Mutating a nanobody against a Roseobacteraceae response regulator

The nanobody covers a surface made mostly of loops, bordered by helices, on a response regulator from Roseobacteraceae (the sequence may be one domain of the protein). Methionine, leucine, valine and phenylalanine side chains lie there among polar residues and exposed backbone. All structures and binding changes described here are computational predictions, and none has been observed in an experiment.

Target sequence: MTFRILHVDDDVLFCEFVQAIFTEEEGYEVVSRQSADDALASVEDLQPDVIIVDIMMPTTGGLVLVQELRQIPATAQTPVILLSARSGHLEQYDSFREIASVRLTKPIQPDVLRSEVKAIRAKGGTGDRQGP

Starting nanobody: QVQLVESGGGLVQAGASLRLSCAASGSTVDSDYGLMGWYRQAPGKQRELVAAIMNIDGFTNYADSVKGRFTISRDRAKNMVYLQMNSLKPEDTAVYYCNFDDISDEDGPLSWGQGTQVTVSS

This is the structural model for those sequences.
């Protein structure tokens, strides 16, 4: 069974970096989208198991994207990993934990991201997610 | 540096409404990833988030205790942030602080106003 990762980030080079993190991982697939609108248009067909979202994107940021994803049945219960630029705003981010399962600070260490995604997959064996 | 001045506090009875205003000034106050917030602190308690709003896309977040009763809004042209507080309860009694954080700037300091007192009598 393939665990599908939707990664939403306007930085194409960073999208390639995240894809590379999972290239050697059997049973993982990364689909990248560069905007909130493209992600929202895709999620019903993709049925992602986890969504990785950059907070700072042009026009519509990752926090609004997550709120909108919660209103779509296909993604309403899907775990979210938020990425932020730096760690200096931690007081504010504790109040955001109800929006996302995990928040990680860029620059992202590959083994940390891999470990968080694997932990989410391990929990999903008892969750509400159903395959197509 | 961002400067923040709160107004609109006062003494009201339970069930009443108040509207707090925060006038913001400074070169970074209109940053797309500027996060404006209202916090409150009751005597002997720690400061807690009440509501926050993001400049670029209008993202809002509320403490559970105020959801459905309080509404945060922003007028970017006037650099004003508002907190409409309806159905006030005695437990809403606190000093309310306006706060600014540019989340695109890891090392930037948080900016705080001086606070405005809200007292809700039973």
């Amino acid at each position: 069974m393939t665990f599908r990762i939707l990664h939403v980030d306007d930085d194409v080079l960073f999208c390639e970096f995240v894809q590379a993190i999972f290239t050697e991982e059997e049973g993982y697939e990364v689909v990248s989208r560069q905007s909130a609108d493209d992600a929202l248009a895709s999620v019903e067909d993709l049925q992602p198991d986890v969504i990785i979202v950059d907070i700072m994107m042009p026009t519509t940021g990752g926090l609004v994207l997550v709120q909108e994803l919660r209103q779509i049945p296909a993604t309403a219960q899907t775990p979210v990993i938020l990425l932020s630029a730096r760690s200096g705003h931690l007081e504010q981010y504790d109040s955001f934990r109800e929006i996302a399962s995990v928040r990680l600070t860029k620059p992202i260490q590959p083994d940390v991201l891999r470990s968080e995604v694997k932990a989410i997959r391990a929990k999903g064996g008892t969750g509400d997610r159903q395959g197509p | 540096q961002v400067q923040l001045v709160e107004s609109g506090g006062g003494l009201v009875q339970a069930g009443a409404s108040l509207r707090l205003s925060c006038a913001a000034s400074g070169s970074t106050v209109d940053s797309d990833y500027g996060l404006m917030g209202w916090y409150r602190q009751a005597p002997g308690k720690q400061r807690e988030l009440v509501a926050a709003i993001m400049n670029i896309d209008g993202f809002t977040n509320y403490a559970d205790s105020v959801k459905g009763r309080f509404t945060i809004s922003r007028d970017r042209a006037k650099n004003m942030v508002y907190l409409q507080m309806n159905s006030l309860k005695p437990e809403d009694t606190a000093v309310y602080y306006c706060n600014f954080d540019d989340i695109s700037d890891e090392d930037g300091p948080l900016s705080w106003g001086q606070g405005t007192q809200v007292t809700v009598s039973s």

Residues are numbered sequentially along each chain, without an antibody numbering scheme. At the outset, the binder's CDR1 places Tyr33 against target Ile55 and Met56. In CDR2, Asp57 hydrogen-bonds to the backbone of target Gly61, and Phe59 rests on target Leu63, Gln67, Phe96 and Ile99. CDR3 reaches target Met56, Arg86, His89 and Gln92. Every mutation is in the binder, and each step is applied to and compared with the baseline, the best design so far.

1. In terms of predicted binding, mutating Ile103 to Leu and Glu106 to Lys is an improvement over the starting design. In CDR3, Ile103 only grazes the target, whereas Leu103 packs against target Arg86. Glu106 merely rests on that arginine, but Lys106 hydrogen-bonds through its main chain to target Arg86 and Ser87, and through its side chain to the backbone of the target's own Lys106. Binder Asp107 also gains a bond to target Ser87. CDR3 appears better anchored, though the credit cannot be divided. Both mutations enter the baseline.

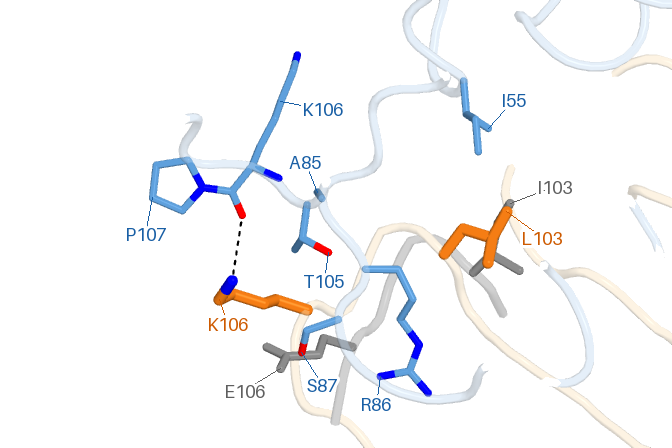
Glu106 to Lys and Ile103 to Leu near target Arg86, Ser87 and Lys106, with old side chains in gray, new ones in orange and target residues in blue. In every panel, a dashed line is a polar contact in that particular model; some don't hold up in repeat predictions, and the text doesn't count them.

2. Consider Tyr33 to Trp with Lys106 to Gln. Relative to the baseline, the modelled affinity is lowered. Trp33 packs on target Met56 and Met57 but lacks the tyrosine's hydrogen bond to the Met57 backbone. Gln106 keeps main-chain bonds to target Arg86 and Ser87, yet loses the backbone-to-backbone pairing with Ser87 and the bond to target Lys106. These losses may outweigh a new salt bridge between binder Lys67 and target Glu98. The baseline stands.

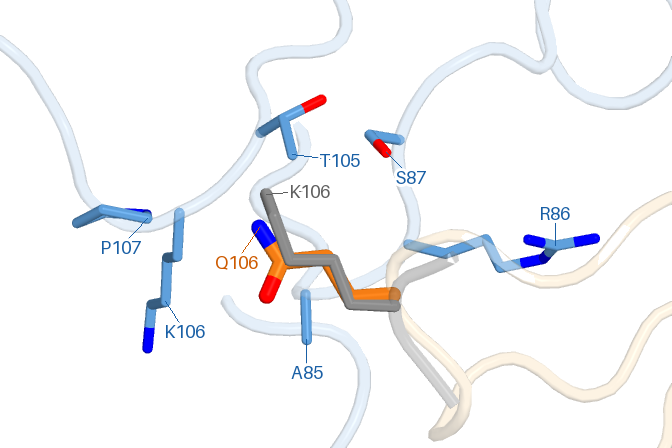
Lys106 to Gln beside target Ala85, Arg86, Ser87 and Lys106.

3. The computed effect of Asp101 to Trp, Leu103 to Glu and Pro109 to Gln, all in CDR3, is a large reduction in binding. The variant cannot be placed reliably, so only the old contacts offer clues. In the baseline, Asp101 forms a salt bridge with target Arg86, Leu103 packs on it and Pro109 brushes it. Replacing the carboxylate with a bulky, neutral ring is one plausible cause. None of these mutations is kept.

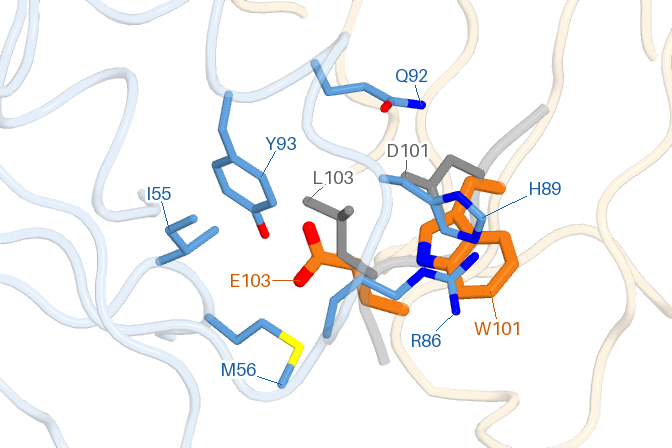
Leu103 to Glu and Asp101 to Trp, laid onto the earlier design's pose, near target Met56, Arg86 and His89.

4. As a result of Leu103 to Asp and Gly108 to Trp, predicted affinity decreases sharply, and again no trustworthy binding position emerges. Leu103 offers target Arg86 a nonpolar surface that aspartate lacks, while Gly108 bonds to that arginine through its backbone. Glycine permits tight turns and close approach, so tryptophan may distort or crowd the loop. The variant is discarded.

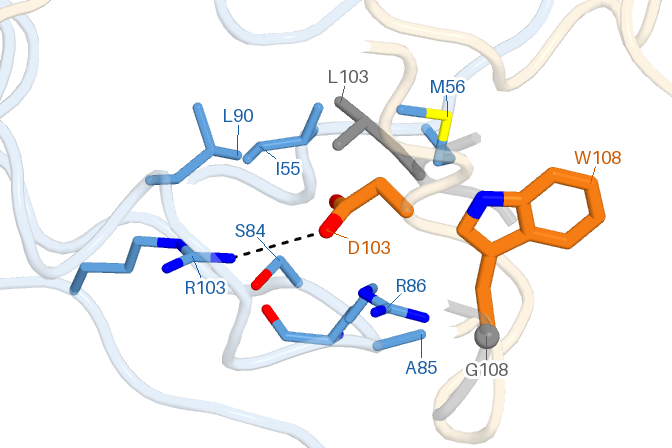
Leu103 to Asp and Gly108 to Trp near target Ile55, Met56, Ala85 and Arg86.

5. For modelled binding, the combination of Ile56 to Tyr, Asn61 to Asp and Asp105 to Glu is a step forward. In CDR2, Ile56 scarcely reaches target Thr59. Tyr56 packs on it and hydrogen-bonds to the backbone of target Met57 and Gly61, a natural role for a ring tipped with a hydroxyl. Asp61 settles against target Phe96, and Glu105 preserves a main-chain bond to target Arg86. The gain comes despite the loss of the side-chain bonds from binder Tyr33 and Lys106 and of Leu103's packing. Tyr56 makes the most visible addition, but all three mutations are tested, and carried forward, together.

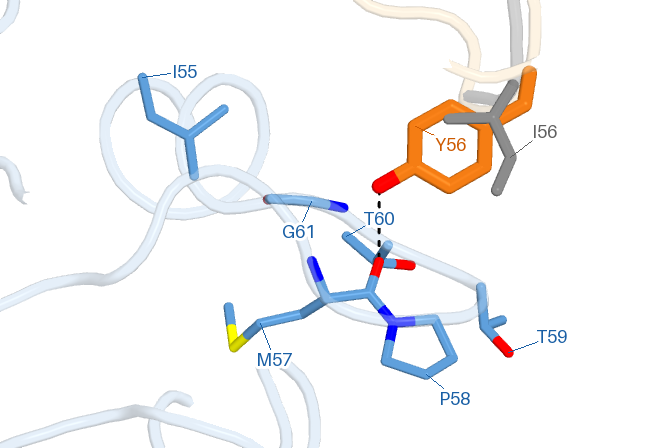
Ile56 to Tyr beside target Met57, Thr59 and Gly61.

6. Consider Gly34 to Thr in CDR1 and Asn99 to Tyr in CDR3. The expected affinity is raised relative to the baseline. Neither position touches the target steadily before or after this step, so direct contacts do not explain the result. Elsewhere, binder Phe59 gains packing on target Phe96, Leu103 packs on target Met56, and binder Lys106 recovers its bond to the target backbone. The mutations may act by shaping the loops. Both join the baseline.

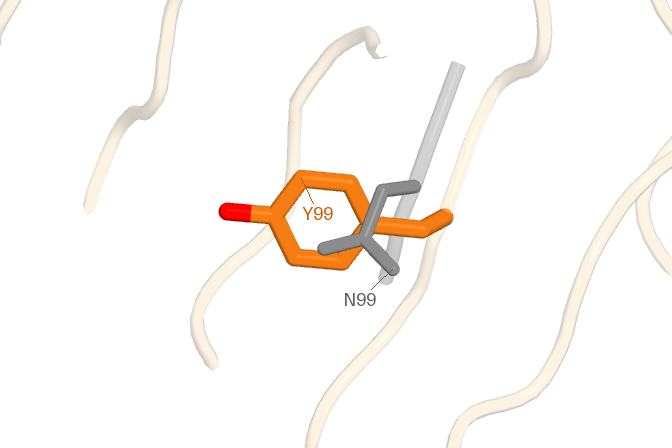
Asn99 to Tyr, with no target residue close enough to be drawn.

7. The effect of Tyr56 to Ile and Gly58 to Leu, judged against the baseline, is a reduction in predicted binding. Restoring isoleucine removes the bonds to target Met57 and Gly61 and leaves only a glancing contact with Thr59. Leu58 finds no lasting partner, where glycine lightly touches target Val64. The result is consistent with a useful role for Tyr56, although losing the glycine may also matter. The baseline is unchanged.

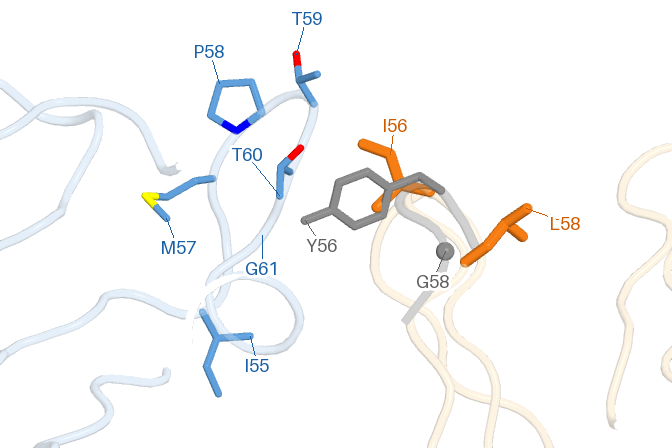
Tyr56 to Ile and Gly58 to Leu near target Met57, Thr59 and Gly61.

8. As a result of Tyr56 to Pro, Phe59 to Val and Asp107 to Leu, computed affinity falls steeply, and the arrangement of the complex is uncertain. Proline cannot supply the hydroxyl bonds of Tyr56. Valine is probably too small to span target Leu63, Val64, Gln67 and Phe96 as Phe59 does, and leucine cannot replace the bond from Asp107 to target Ser87. Any of these could contribute, and none is retained.

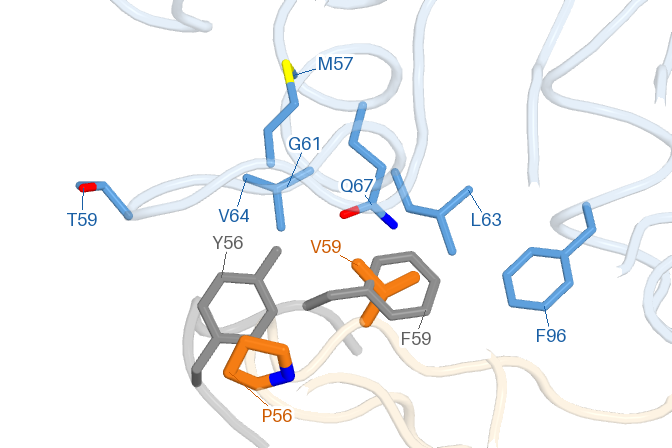
Phe59 to Val and Tyr56 to Pro near target Met57, Gly61, Leu63, Val64 and Phe96.

9. In terms of predicted binding, Phe59 to Tyr with Leu103 to Gln and Lys106 to Glu is a long step backward. Tyr59 still packs on target Leu63 and Gln67 but loses Val64 and Phe96, suggesting that a hydroxyl fits this largely nonpolar patch poorly. Gln103 only skims target Met56, and Glu106 gives up the lysine's hydrogen bonds. With both CDR2 and CDR3 affected, the blame cannot be assigned. The baseline remains.

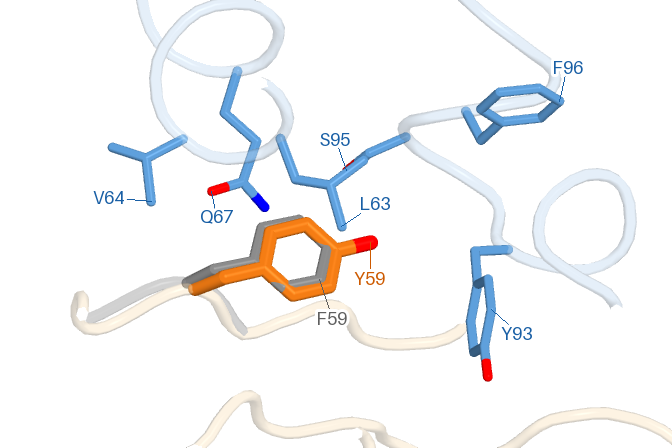
Phe59 to Tyr among target Leu63, Val64, Gln67 and Phe96.

10. Consider Tyr33 to Asp together with Asp101 to Asn. The modelled affinity is greatly lowered, and no dependable complex is obtained. Aspartate is a small, charged substitute for a ring lying on target Met56 and Met57. Asparagine keeps the shape of Asp101 but lacks the charge for its salt bridge with target Arg86. As in step 3, that charge is removed alongside other changes, so its importance remains an inference. Both mutations are dropped.

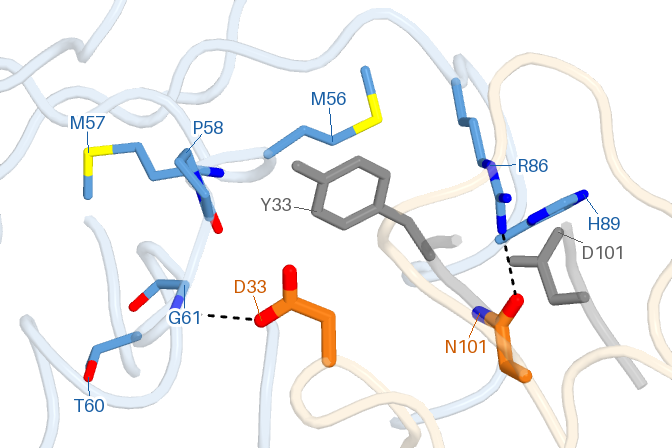
Asp101 to Asn and Tyr33 to Asp near target Met56, Met57, Arg86 and His89.

11. The expected effect of Met36 to Phe, Tyr56 to Phe and Lys106 to Pro is a large reduction in binding. Position 36 has no stable target contact with either side chain. Phe56 keeps the packing on target Thr59 but, lacking a hydroxyl, loses the bonds to Met57 and Gly61. Pro106 has no backbone NH to donate and only grazes target Ala85, Arg86 and Ser87, while binder Asp107 also lets go of Ser87. Lost hydrogen bonding in both loops is a likely explanation. The baseline is retained.

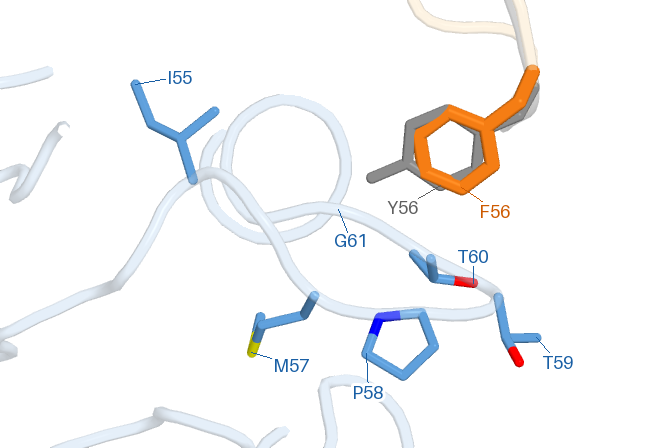
Tyr56 to Phe beside target Met57, Thr59 and Gly61.

12. As a result of Tyr33 to Phe, Glu105 to Ser and Leu110 to Glu, predicted affinity decreases greatly. The binder shifts on the target. Phe33 holds target Met56 but not Met57, Ser105 loses the main-chain bond to target Arg86, and Glu110 makes only faint contacts where leucine packs on target His89. Binder Asp57 and Leu103 lose packing too, so the damage seems to extend beyond the mutated sites. The variant is set aside.

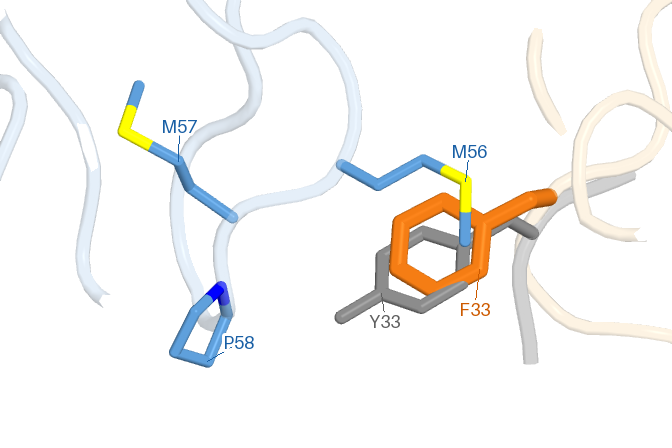
Tyr33 to Phe beside target Met56, Met57 and Pro58.

13. For computed binding, Tyr33 to Phe with Met54 to Phe and Lys106 to Ser is a major step backward. The binder again moves. New packing appears, with Phe54 on target Ile55 and Leu63 and Phe33 on target Met56 and Arg86. However, Ser106 lacks the lysine's hydrogen bonds, and binder Tyr56 and Asp57 both release the backbone of target Gly61. Added nonpolar contact apparently fails to compensate, and the baseline stands.

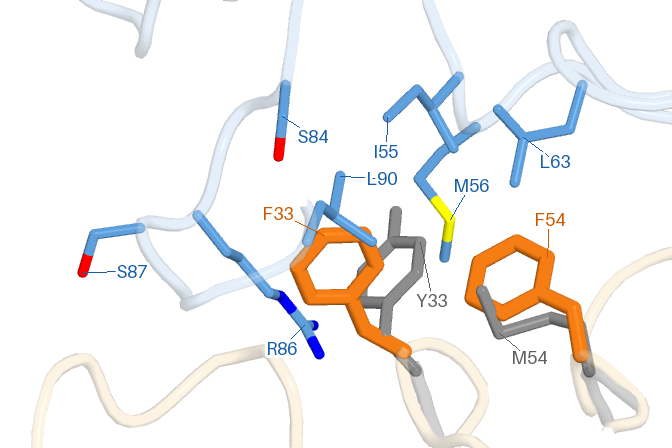
Tyr33 to Phe and Met54 to Phe, with the old binder laid onto the new pose, near target Ile55, Met56, Leu63 and Arg86.

14. Consider Asp57 to Arg and Thr60 to Val in CDR2. The predicted affinity is far lower, and the binder's position cannot be established. In the baseline, Asp57 bonds to the backbone of target Gly61 and packs on Val64. A carboxylate suits an exposed backbone NH, whereas arginine is a much longer hydrogen-bond donor. Thr60 bonds to target Gln67 through its main chain, which valine could in principle also do, so position 57 is the likelier cause. Neither mutation is kept.

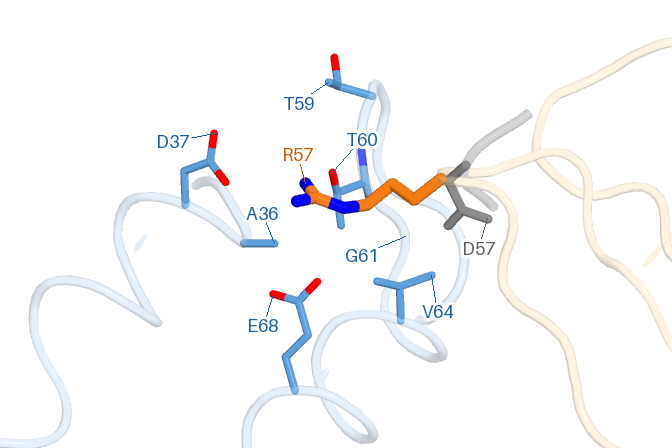
Asp57 to Arg, laid onto the earlier design's pose, near target Thr59, Thr60, Gly61 and Val64.

15. The modelled effect of Leu35 to Gly and Asp57 to Leu on binding is a large reduction, with no credible placement of the binder. Glycine removes the CDR1 side chain that packs on target Tyr93. Leucine is close to aspartate in shape but cannot accept a hydrogen bond from target Gly61. Together with step 14, this suggests a need for a short acceptor at position 57, though neither step isolates it. The baseline is unchanged.

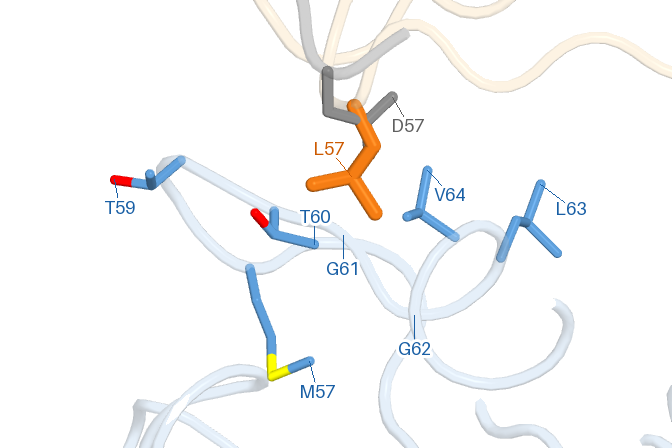
Asp57 to Leu, laid onto the earlier design's pose, near target Thr60, Gly61, Leu63 and Val64.

The best design is the one reached in step 6, carrying Thr34, Tyr56, Asp61, Tyr99, Leu103, Glu105 and Lys106. It is predicted to bind far better than the starting nanobody, and its interface is modelled with moderate confidence.

Final nanobody: QVQLVESGGGLVQAGASLRLSCAASGSTVDSDYTLMGWYRQAPGKQRELVAAIMNYDGFTDYADSVKGRFTISRDRAKNMVYLQMNSLKPEDTAVYYCYFDDLSEKDGPLSWGQGTQVTVSS

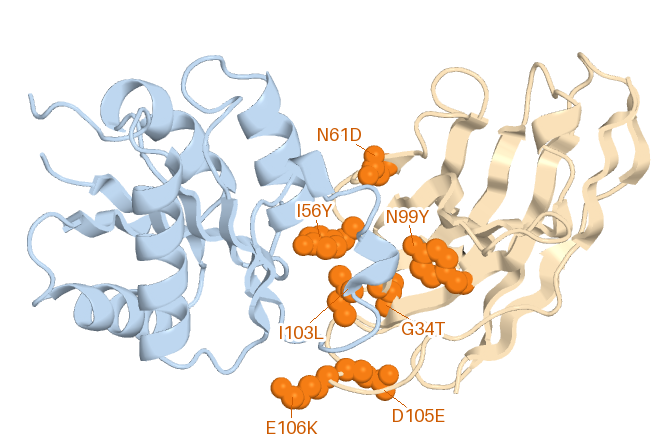
The whole final complex, with the target in pale blue, the binder in pale orange and side chains that differ from the start as orange spheres.

Since mutations are always tested in groups, the preferences at single positions are inferred. In CDR2, the predictions favor hydrogen bonding to the exposed backbone at target Met57 and Gly61, through the hydroxyl of Tyr56 and the short carboxylate of Asp57, along with a nonpolar ring at Phe59 over target Leu63, Val64 and Phe96. In CDR1, they favor Tyr33 on target Met56 and Met57, and Leu35 on target Tyr93. In CDR3, they favor a negative charge at 101 for target Arg86, Lys106 and Asp107 bonded to target Ser87, glycine at 108, and leucines at 103 and 110 against target Met56 and His89. Thr34 and Tyr99 are favored as a pair despite having no steady target contact. The predictions argue against polar or charged replacements for those leucines, against removing the hydroxyls at 33 and 56 or adding one at 59, and against trading the hydrogen bonds at target Gly61 and Ser87 for extra hydrophobic bulk.